# A helical minibinder against a putative gamma-glutamylcyclotransferase

The surface this binder covers is a helical stretch near the target's C-terminus, basic at one end and more hydrophobic at the other, together with the loops beside it. The target is a putative gamma-glutamylcyclotransferase from Rhodospirillales, and the 82-residue binder lies against it mainly through its second and third helices.

Target sequence: MLSFFFYGTLMDPDLQAVVLGGRLPEGVSAVLAGYRRRLVAGQDYPAIAPVKGSSVSGLLLDGVSPTMAARASQYEGPQYTATSLPVTAEDGTVRDAWAFLPMADIRLSARDWSLDAWQRRRKHLALKSASAYMAAIPTGALRRIQSDWISRLRDSRRA

Starting binder: MKELFRELEEALKKVKPEERIKTYLEYFRQFAKSIGGAFGALDEEGYDEEKDKEIEKEFLEVLEMFKELYEKLKEEERKRRQ

This is the structural model for those sequences.
Amino acid sequence: MLSFFFYGTLMDPDLQAVVLGGRLPEGVSAVLAGYRRRLVAGQDYPAIAPVKGSSVSGLLLDGVSPTMAARASQYEGPQYTATSLPVTAEDGTVRDAWAFLPMADIRLSARDWSLDAWQRRRKHLALKSASAYMAAIPTGALRRIQSDWISRLRDSRRA
Amino acid sequence: MKELFRELEEALKKVKPEERIKTYLEYFRQFAKSIGGAFGALDEEGYDEEKDKEIEKEFLEVLEMFKELYEKLKEEERKRRQ
């Protein structure tokens, strides 16, 4: 099973369940050092970028299957790349977890992003669009992405 | 937003039937970003409840257009398999 670090809208348990295709036990708080979270320029969703001395609070989620990871990859799209990063869980342990990082051509604004504000103002629309989008994915269409995640899981067991 | 949907309709005329749902999904993802841009621009100008409601209404209208197109594409795929 895979571990993910979510720092944006997928911290919301309802959107998370829609995108992953199932509910997992609630994750734990974690911190990613050396990154800063900001709104993507002109958008209402966040991304993170390396910034010395900064950190990002987020959610460490265990028990993510290759199928769930493939769904998340499809939802995030080609402008984000999954990268394994060390995060510090709330108990102080450092753990490797996958995070979706923006491609280099994504510009971040100076504005902060807040999960609470997003939940109040945007969540209801995001759930509608995410539900429709995920439902339109044909059975078996994610098989190649899923195979890539299986390979990553096997490689992490050997490292 | 409606311009992106019409671009999708034109693109579907040019792709093979088996590629239509994949093309649909690519445009749907772009649609989500385009509405996110409208909300982002509104937030930069300062919150305005009436403009926020106008963007929501437009988003929901276009979302219904995407959902109706999906059902059409699914029916076309079903007939093609027969």

All the structures here are computed, so every effect on binding is a prediction and not a measurement. Each variant is built on, and compared with, the working design, meaning the best one so far.

## 1. Lysine in place of Leu63

I'd call lysine in place of Leu63 a predicted loser for binding. This helix 3 leucine rests against the target's Lys128. The new lysine keeps that contact but brings like charges together, a plausible cost. The binder's Asp43 also loses its salt bridge to target Arg122.

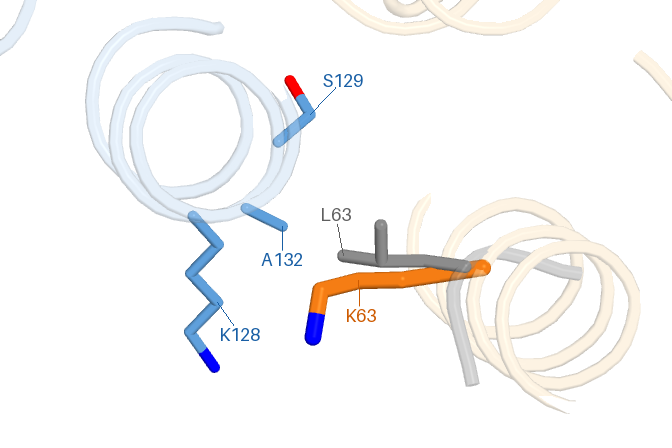
Lysine (orange) in place of Leu63 (gray), with target Lys128, Ser129 and Ala132 in blue. These views use one predicted model apiece and draw its polar contacts as dashes; only those that persist from model to model count as bonds in the text.

## 2. Proline in place of Leu63

On this prediction, proline in place of Leu63 would make binding much weaker. The contact with target Lys128 goes, and over on helix 2 the binder's Arg29 loses its hydrogen bonds to target Gln74 and Tyr133. Proline lacks the amide hydrogen a helix relies on, so I suspect a distortion that spreads. Leu63 stays.

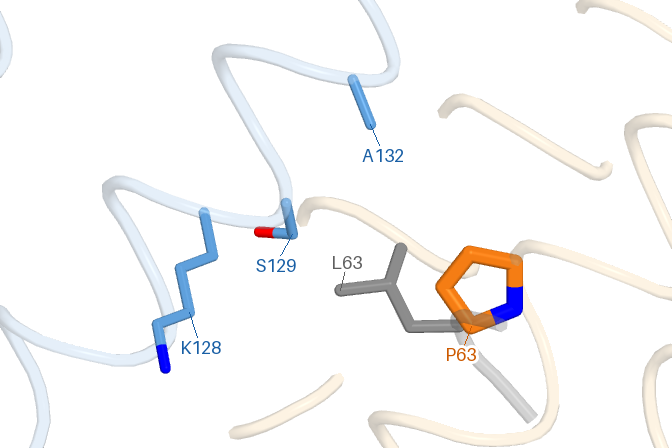
Proline in place of Leu63, with target Lys128, Ser129 and Ala132.

## 3. Alanine in place of Phe39

Put alanine in place of Phe39 and the modelled binding ends up stronger. The helix 2 ring lies against target Arg122 and Leu125, whereas alanine reaches only Arg122. Meanwhile the binder's Ser34 meets target Gln43 and hydrogen-bonds to the backbone of neighbouring Asp44. Perhaps the ring is crowded in these surroundings, and removing it lets the helix settle. Ala39 enters the working design.

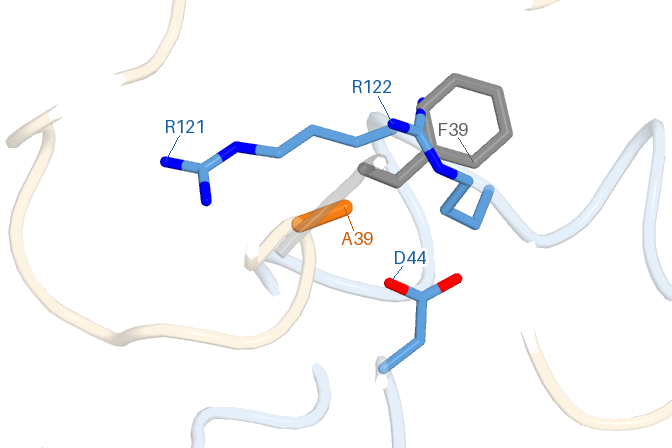
Alanine in place of Phe39, the old binder overlaid on the new pose, with target Asp44, Arg121 and Arg122.

## 4. Glutamate in place of Asp43

I'd call glutamate in place of Asp43 neutral for predicted binding. This helix 2 aspartate now only grazes target Arg111 and Arg121, and the longer acid finds no lasting partner. Little seems to be at stake, and Asp43 stays.

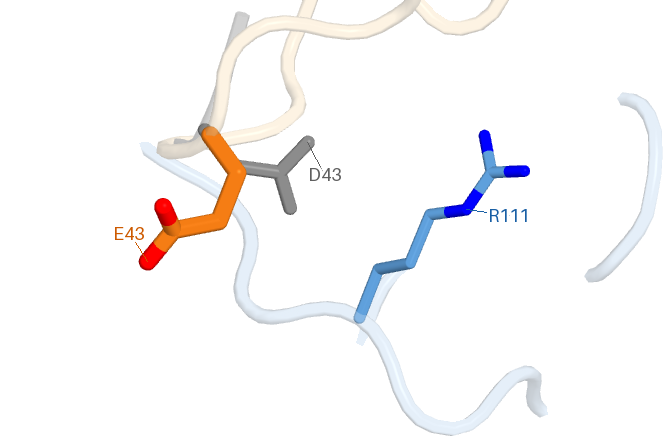
Glutamate in place of Asp43, with target Arg111.

## 5. Swaps at Leu25, Phe28 and Arg29

Valine in place of Leu25, tyrosine in place of Phe28 and alanine in place of Arg29 would, on this prediction, make binding much weaker. All three sit on helix 2, facing target Tyr133. Valine keeps the leucine's contacts and tyrosine adds a hydrogen bond to the backbone of target Ser129, but alanine cannot reach target Tyr75 and Gly77. The binder shifts, and its Ala32 loses touch with target Ser129 and Tyr133. This variant alone cannot apportion the blame, and none of it is kept.

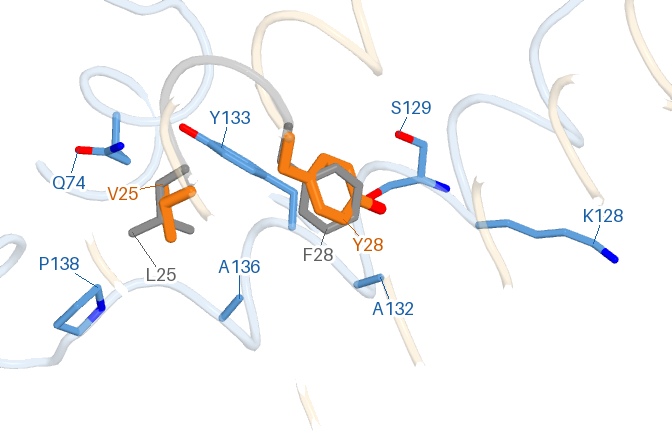
Valine in place of Leu25 and tyrosine in place of Phe28, with target residues including Ser129, Ala132, Tyr133 and Ala136.

## 6. Alanine in place of Arg29

With only alanine in place of Arg29, the design comes out a weaker binder in the model. Arginine spans target Tyr75, Gly77 and Tyr133, while alanine keeps just Tyr133, so reach appears to matter and Arg29 stays. The drop is smaller than in variant 5, suggesting that one or both of the other swaps added to the damage there.

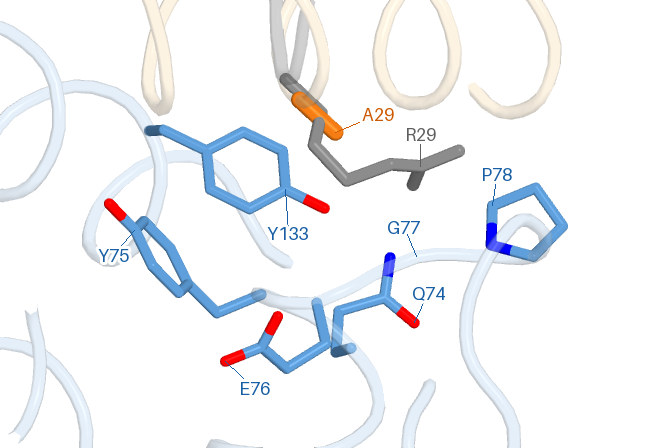
Alanine in place of Arg29, with target Gln74 through Pro78 and Tyr133.

## 7. Swaps at Glu44, Phe59 and Lys67

I'd call lysine in place of Glu44, valine in place of Phe59 and leucine in place of Lys67 jointly neutral for predicted binding. Binder position 44 has no consistent partner with either charge, and position 67 only brushes target Ala132 either way. On helix 3, Val59 gives up target Ser129 but holds Leu125, hinting that the ring is dispensable. The working design is unchanged.

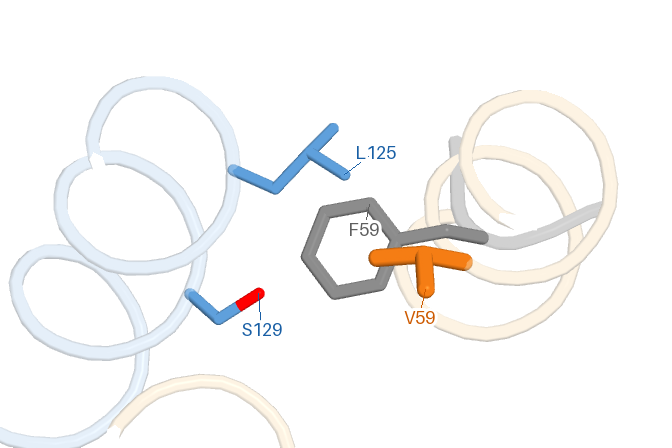
Valine in place of Phe59, with target Leu125 and Ser129.

## 8. Threonine in place of Ala41

On this prediction, threonine in place of Ala41 would leave binding about the same. This helix 2 position trades a backbone hydrogen bond to target Arg121 for contact with target Arg111, apparently an even exchange. Ala41 stays.

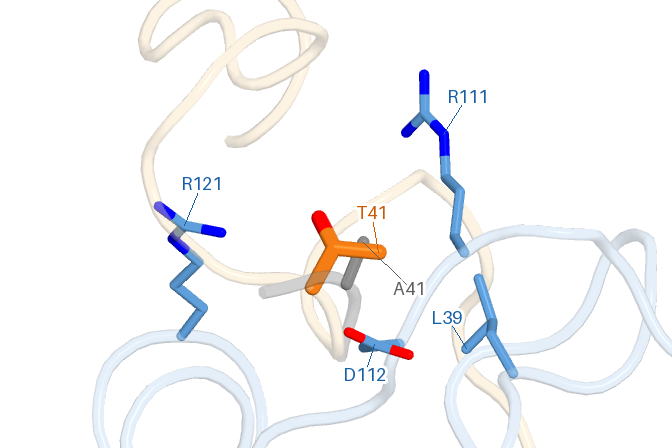
Threonine in place of Ala41, with target Leu39, Arg111, Asp112 and Arg121.

## 9. Phenylalanine in place of Ala32

Put phenylalanine in place of Ala32 and the design is predicted to bind more strongly. From helix 2, alanine already touches target Ser129 and Tyr133. The ring keeps both and extends to target Tyr75, though a backbone hydrogen bond to Ser129 goes. I infer that it fills spare room between the tyrosines and buries more nonpolar surface. The binder's Arg29 also regains its hydrogen bond to the backbone of target Gln74. Phe32 is carried forward.

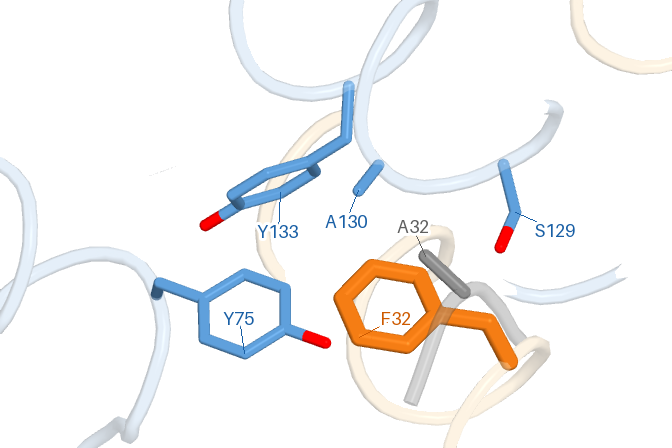
Phenylalanine in place of Ala32, with target Tyr75, Ser129, Ala130 and Tyr133.

## 10. Glutamate in place of Asp43, with Phe32 present

I'd call glutamate in place of Asp43 neutral for computed binding here too. This time aspartate has a salt bridge to target Arg111. Glutamate replaces it with a simple contact and hydrogen-bonds through its backbone to target Arg121, which may compensate. The swap is not kept.

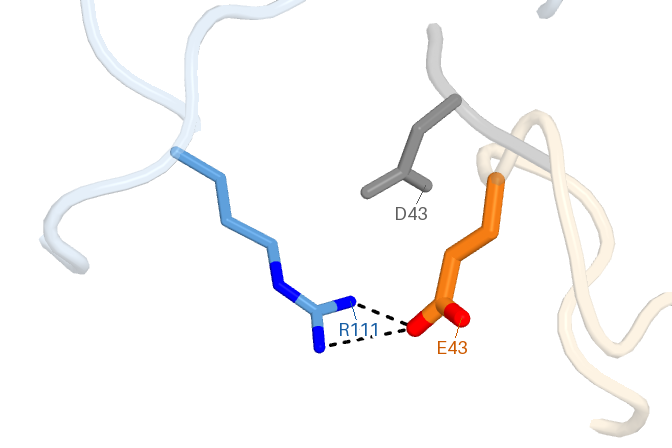
Glutamate in place of Asp43, the old binder overlaid on the new pose, with target Arg111.

## 11. Histidine in place of Arg29

The model says histidine in place of Arg29 would weaken binding. Arginine hydrogen-bonds to the target's Gln74 backbone and to Tyr133, and lies against its Gly77. Histidine still touches Tyr133 but bonds to the target's Tyr75 backbone instead. As with alanine, a shorter side chain seems unable to tie these parts of the target together as well, so Arg29 remains.

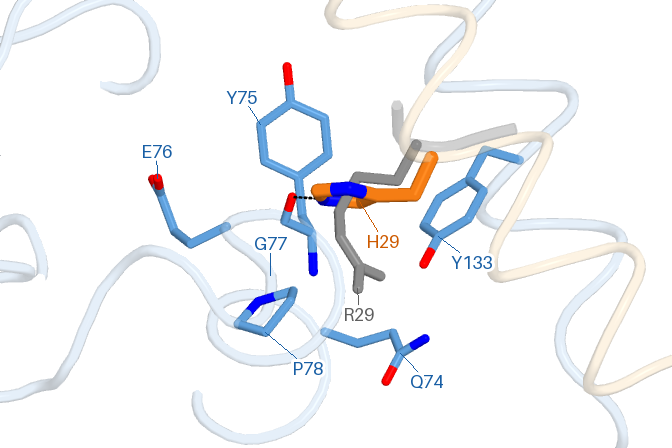
Histidine in place of Arg29, with target Gln74 through Pro78 and Tyr133.

## 12. Swaps at Phe28, Ile35 and Asp52

Put in tyrosine in place of Phe28, threonine in place of Ile35 and leucine in place of Asp52, and predicted binding ends up far weaker. Target Arg122 loses both its contact with Ile35 on helix 2 and its salt bridge to Asp52 on helix 3. Tyrosine again bonds to the backbone of target Ser129. Both variants carrying it fare very poorly, so burying its hydroxyl may be costly, but neither isolates it. All three swaps are dropped.

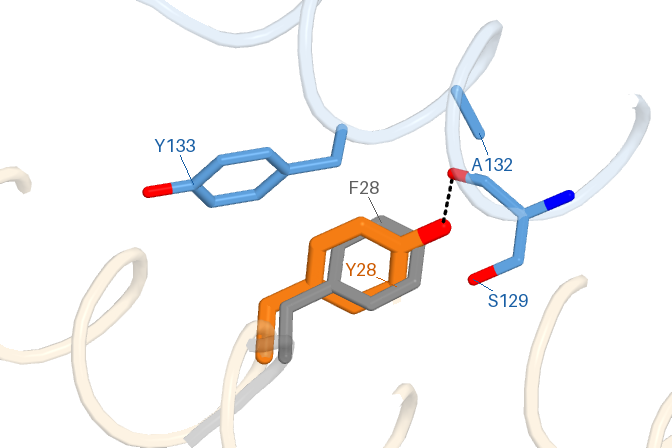
Tyrosine in place of Phe28, with target Ser129, Ala132 and Tyr133.

## 13. Swaps at Ile35, Tyr47 and Leu60

I'd call leucine in place of Ile35, aspartate in place of Tyr47 and aspartate in place of Leu60 a losing combination for predicted binding. Binder position 35 lets go of target Arg122. In the binder's loop, Asp47 forms salt bridges to target Arg120 and Arg121, where tyrosine lay against Arg121. On helix 3, Asp60 pairs with target Lys128 but loses Leu125. Exposed salt bridges may not repay the lost nonpolar packing, and the working design stands.

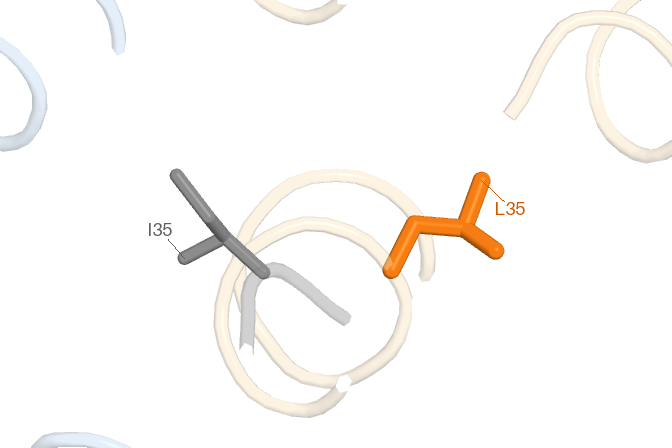
Leucine in place of Ile35, the old binder overlaid on the new pose, with no target residue near enough to draw.

## 14. Histidine in place of Leu25

On this prediction, histidine in place of Leu25 would weaken binding greatly. Leucine sits against target Tyr133, Ala136 and Ile137. Histidine touches all of these and Pro138 too, so the local contacts alone don't explain the loss. My guess is that a polar ring is expensive to bury in so hydrophobic a patch. Leu25 stays.

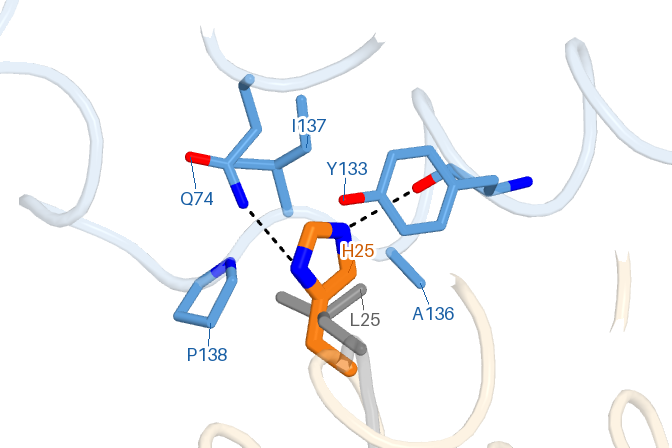
Histidine in place of Leu25, with target Gln74, Tyr133, Ala136, Ile137 and Pro138.

## 15. Swaps at Ser34, Ala39 and Phe59

Combine glutamate in place of Ser34, phenylalanine in place of Ala39 and alanine in place of Phe59, and the design ends up a stronger binder in the model. Serine only skims target Gln43, and glutamate has no settled partner. The restored Phe39 lies against target Asp44, Arg122 and Leu125, while binder Ala59 keeps target Leu125 and gives up Ser129.

Removing Phe39 helped in variant 3, when the binder still had Phe59. Both rings reach target Leu125, so there may be comfortable room for only one, although no single swap can take the credit. All three are kept.

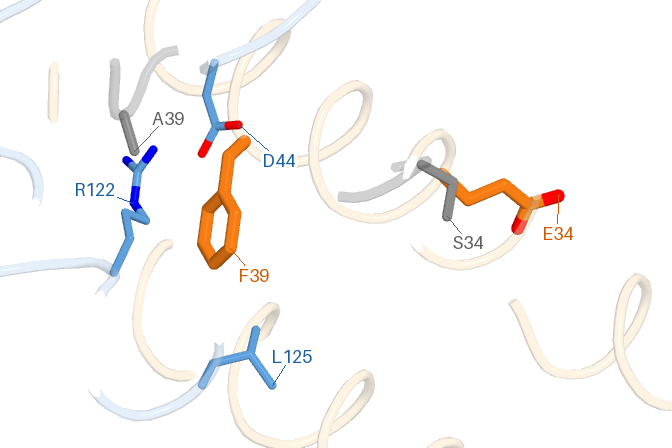
Phenylalanine in place of Ala39 and glutamate in place of Ser34, the old binder overlaid on the new pose, with target Asp44, Arg122 and Leu125.

## What this target wants

Variant 15 ranks best overall, with a confidently modelled interface and far better predicted binding than the start. It differs from the start in carrying Phe32, Glu34 and Ala59.

Final binder: MKELFRELEEALKKVKPEERIKTYLEYFRQFFKEIGGAFGALDEEGYDEEKDKEIEKEALEVLEMFKELYEKLKEEERKRRQ

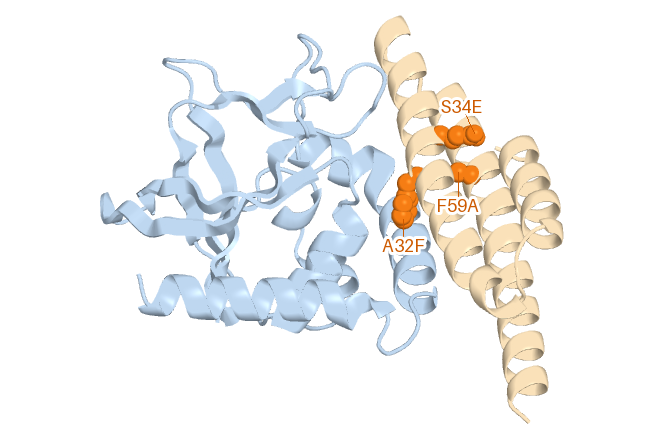
The final complex, with the target pale blue, the binder pale orange and side chains that differ from the start as orange spheres.

The predictions favor a hydrophobic face on helix 2 built around target Tyr133: leucine at binder position 25, phenylalanine at 32 and, less certainly, phenylalanine over tyrosine at 28. Beside it they favor arginine at 29, long enough to hydrogen-bond to both the target's Gln74 backbone and its Tyr133.

Along target Leu125 and Lys128, the preferred design offers nonpolar side chains from binder positions 35, 39, 59, 60 and 63, apparently best with a ring at only one of 39 and 59. It also keeps its Tyr47 against target Arg121 and its Asp52 paired with target Arg122, though neither is tested alone. Binder positions 41, 43, 44 and 67 look tolerant of the swaps tried.

The predictions argue against histidine at binder position 25, a shorter side chain at 29, and lysine or proline at 63. They also caution against trading nonpolar packing for salt bridges, even on a surface this basic.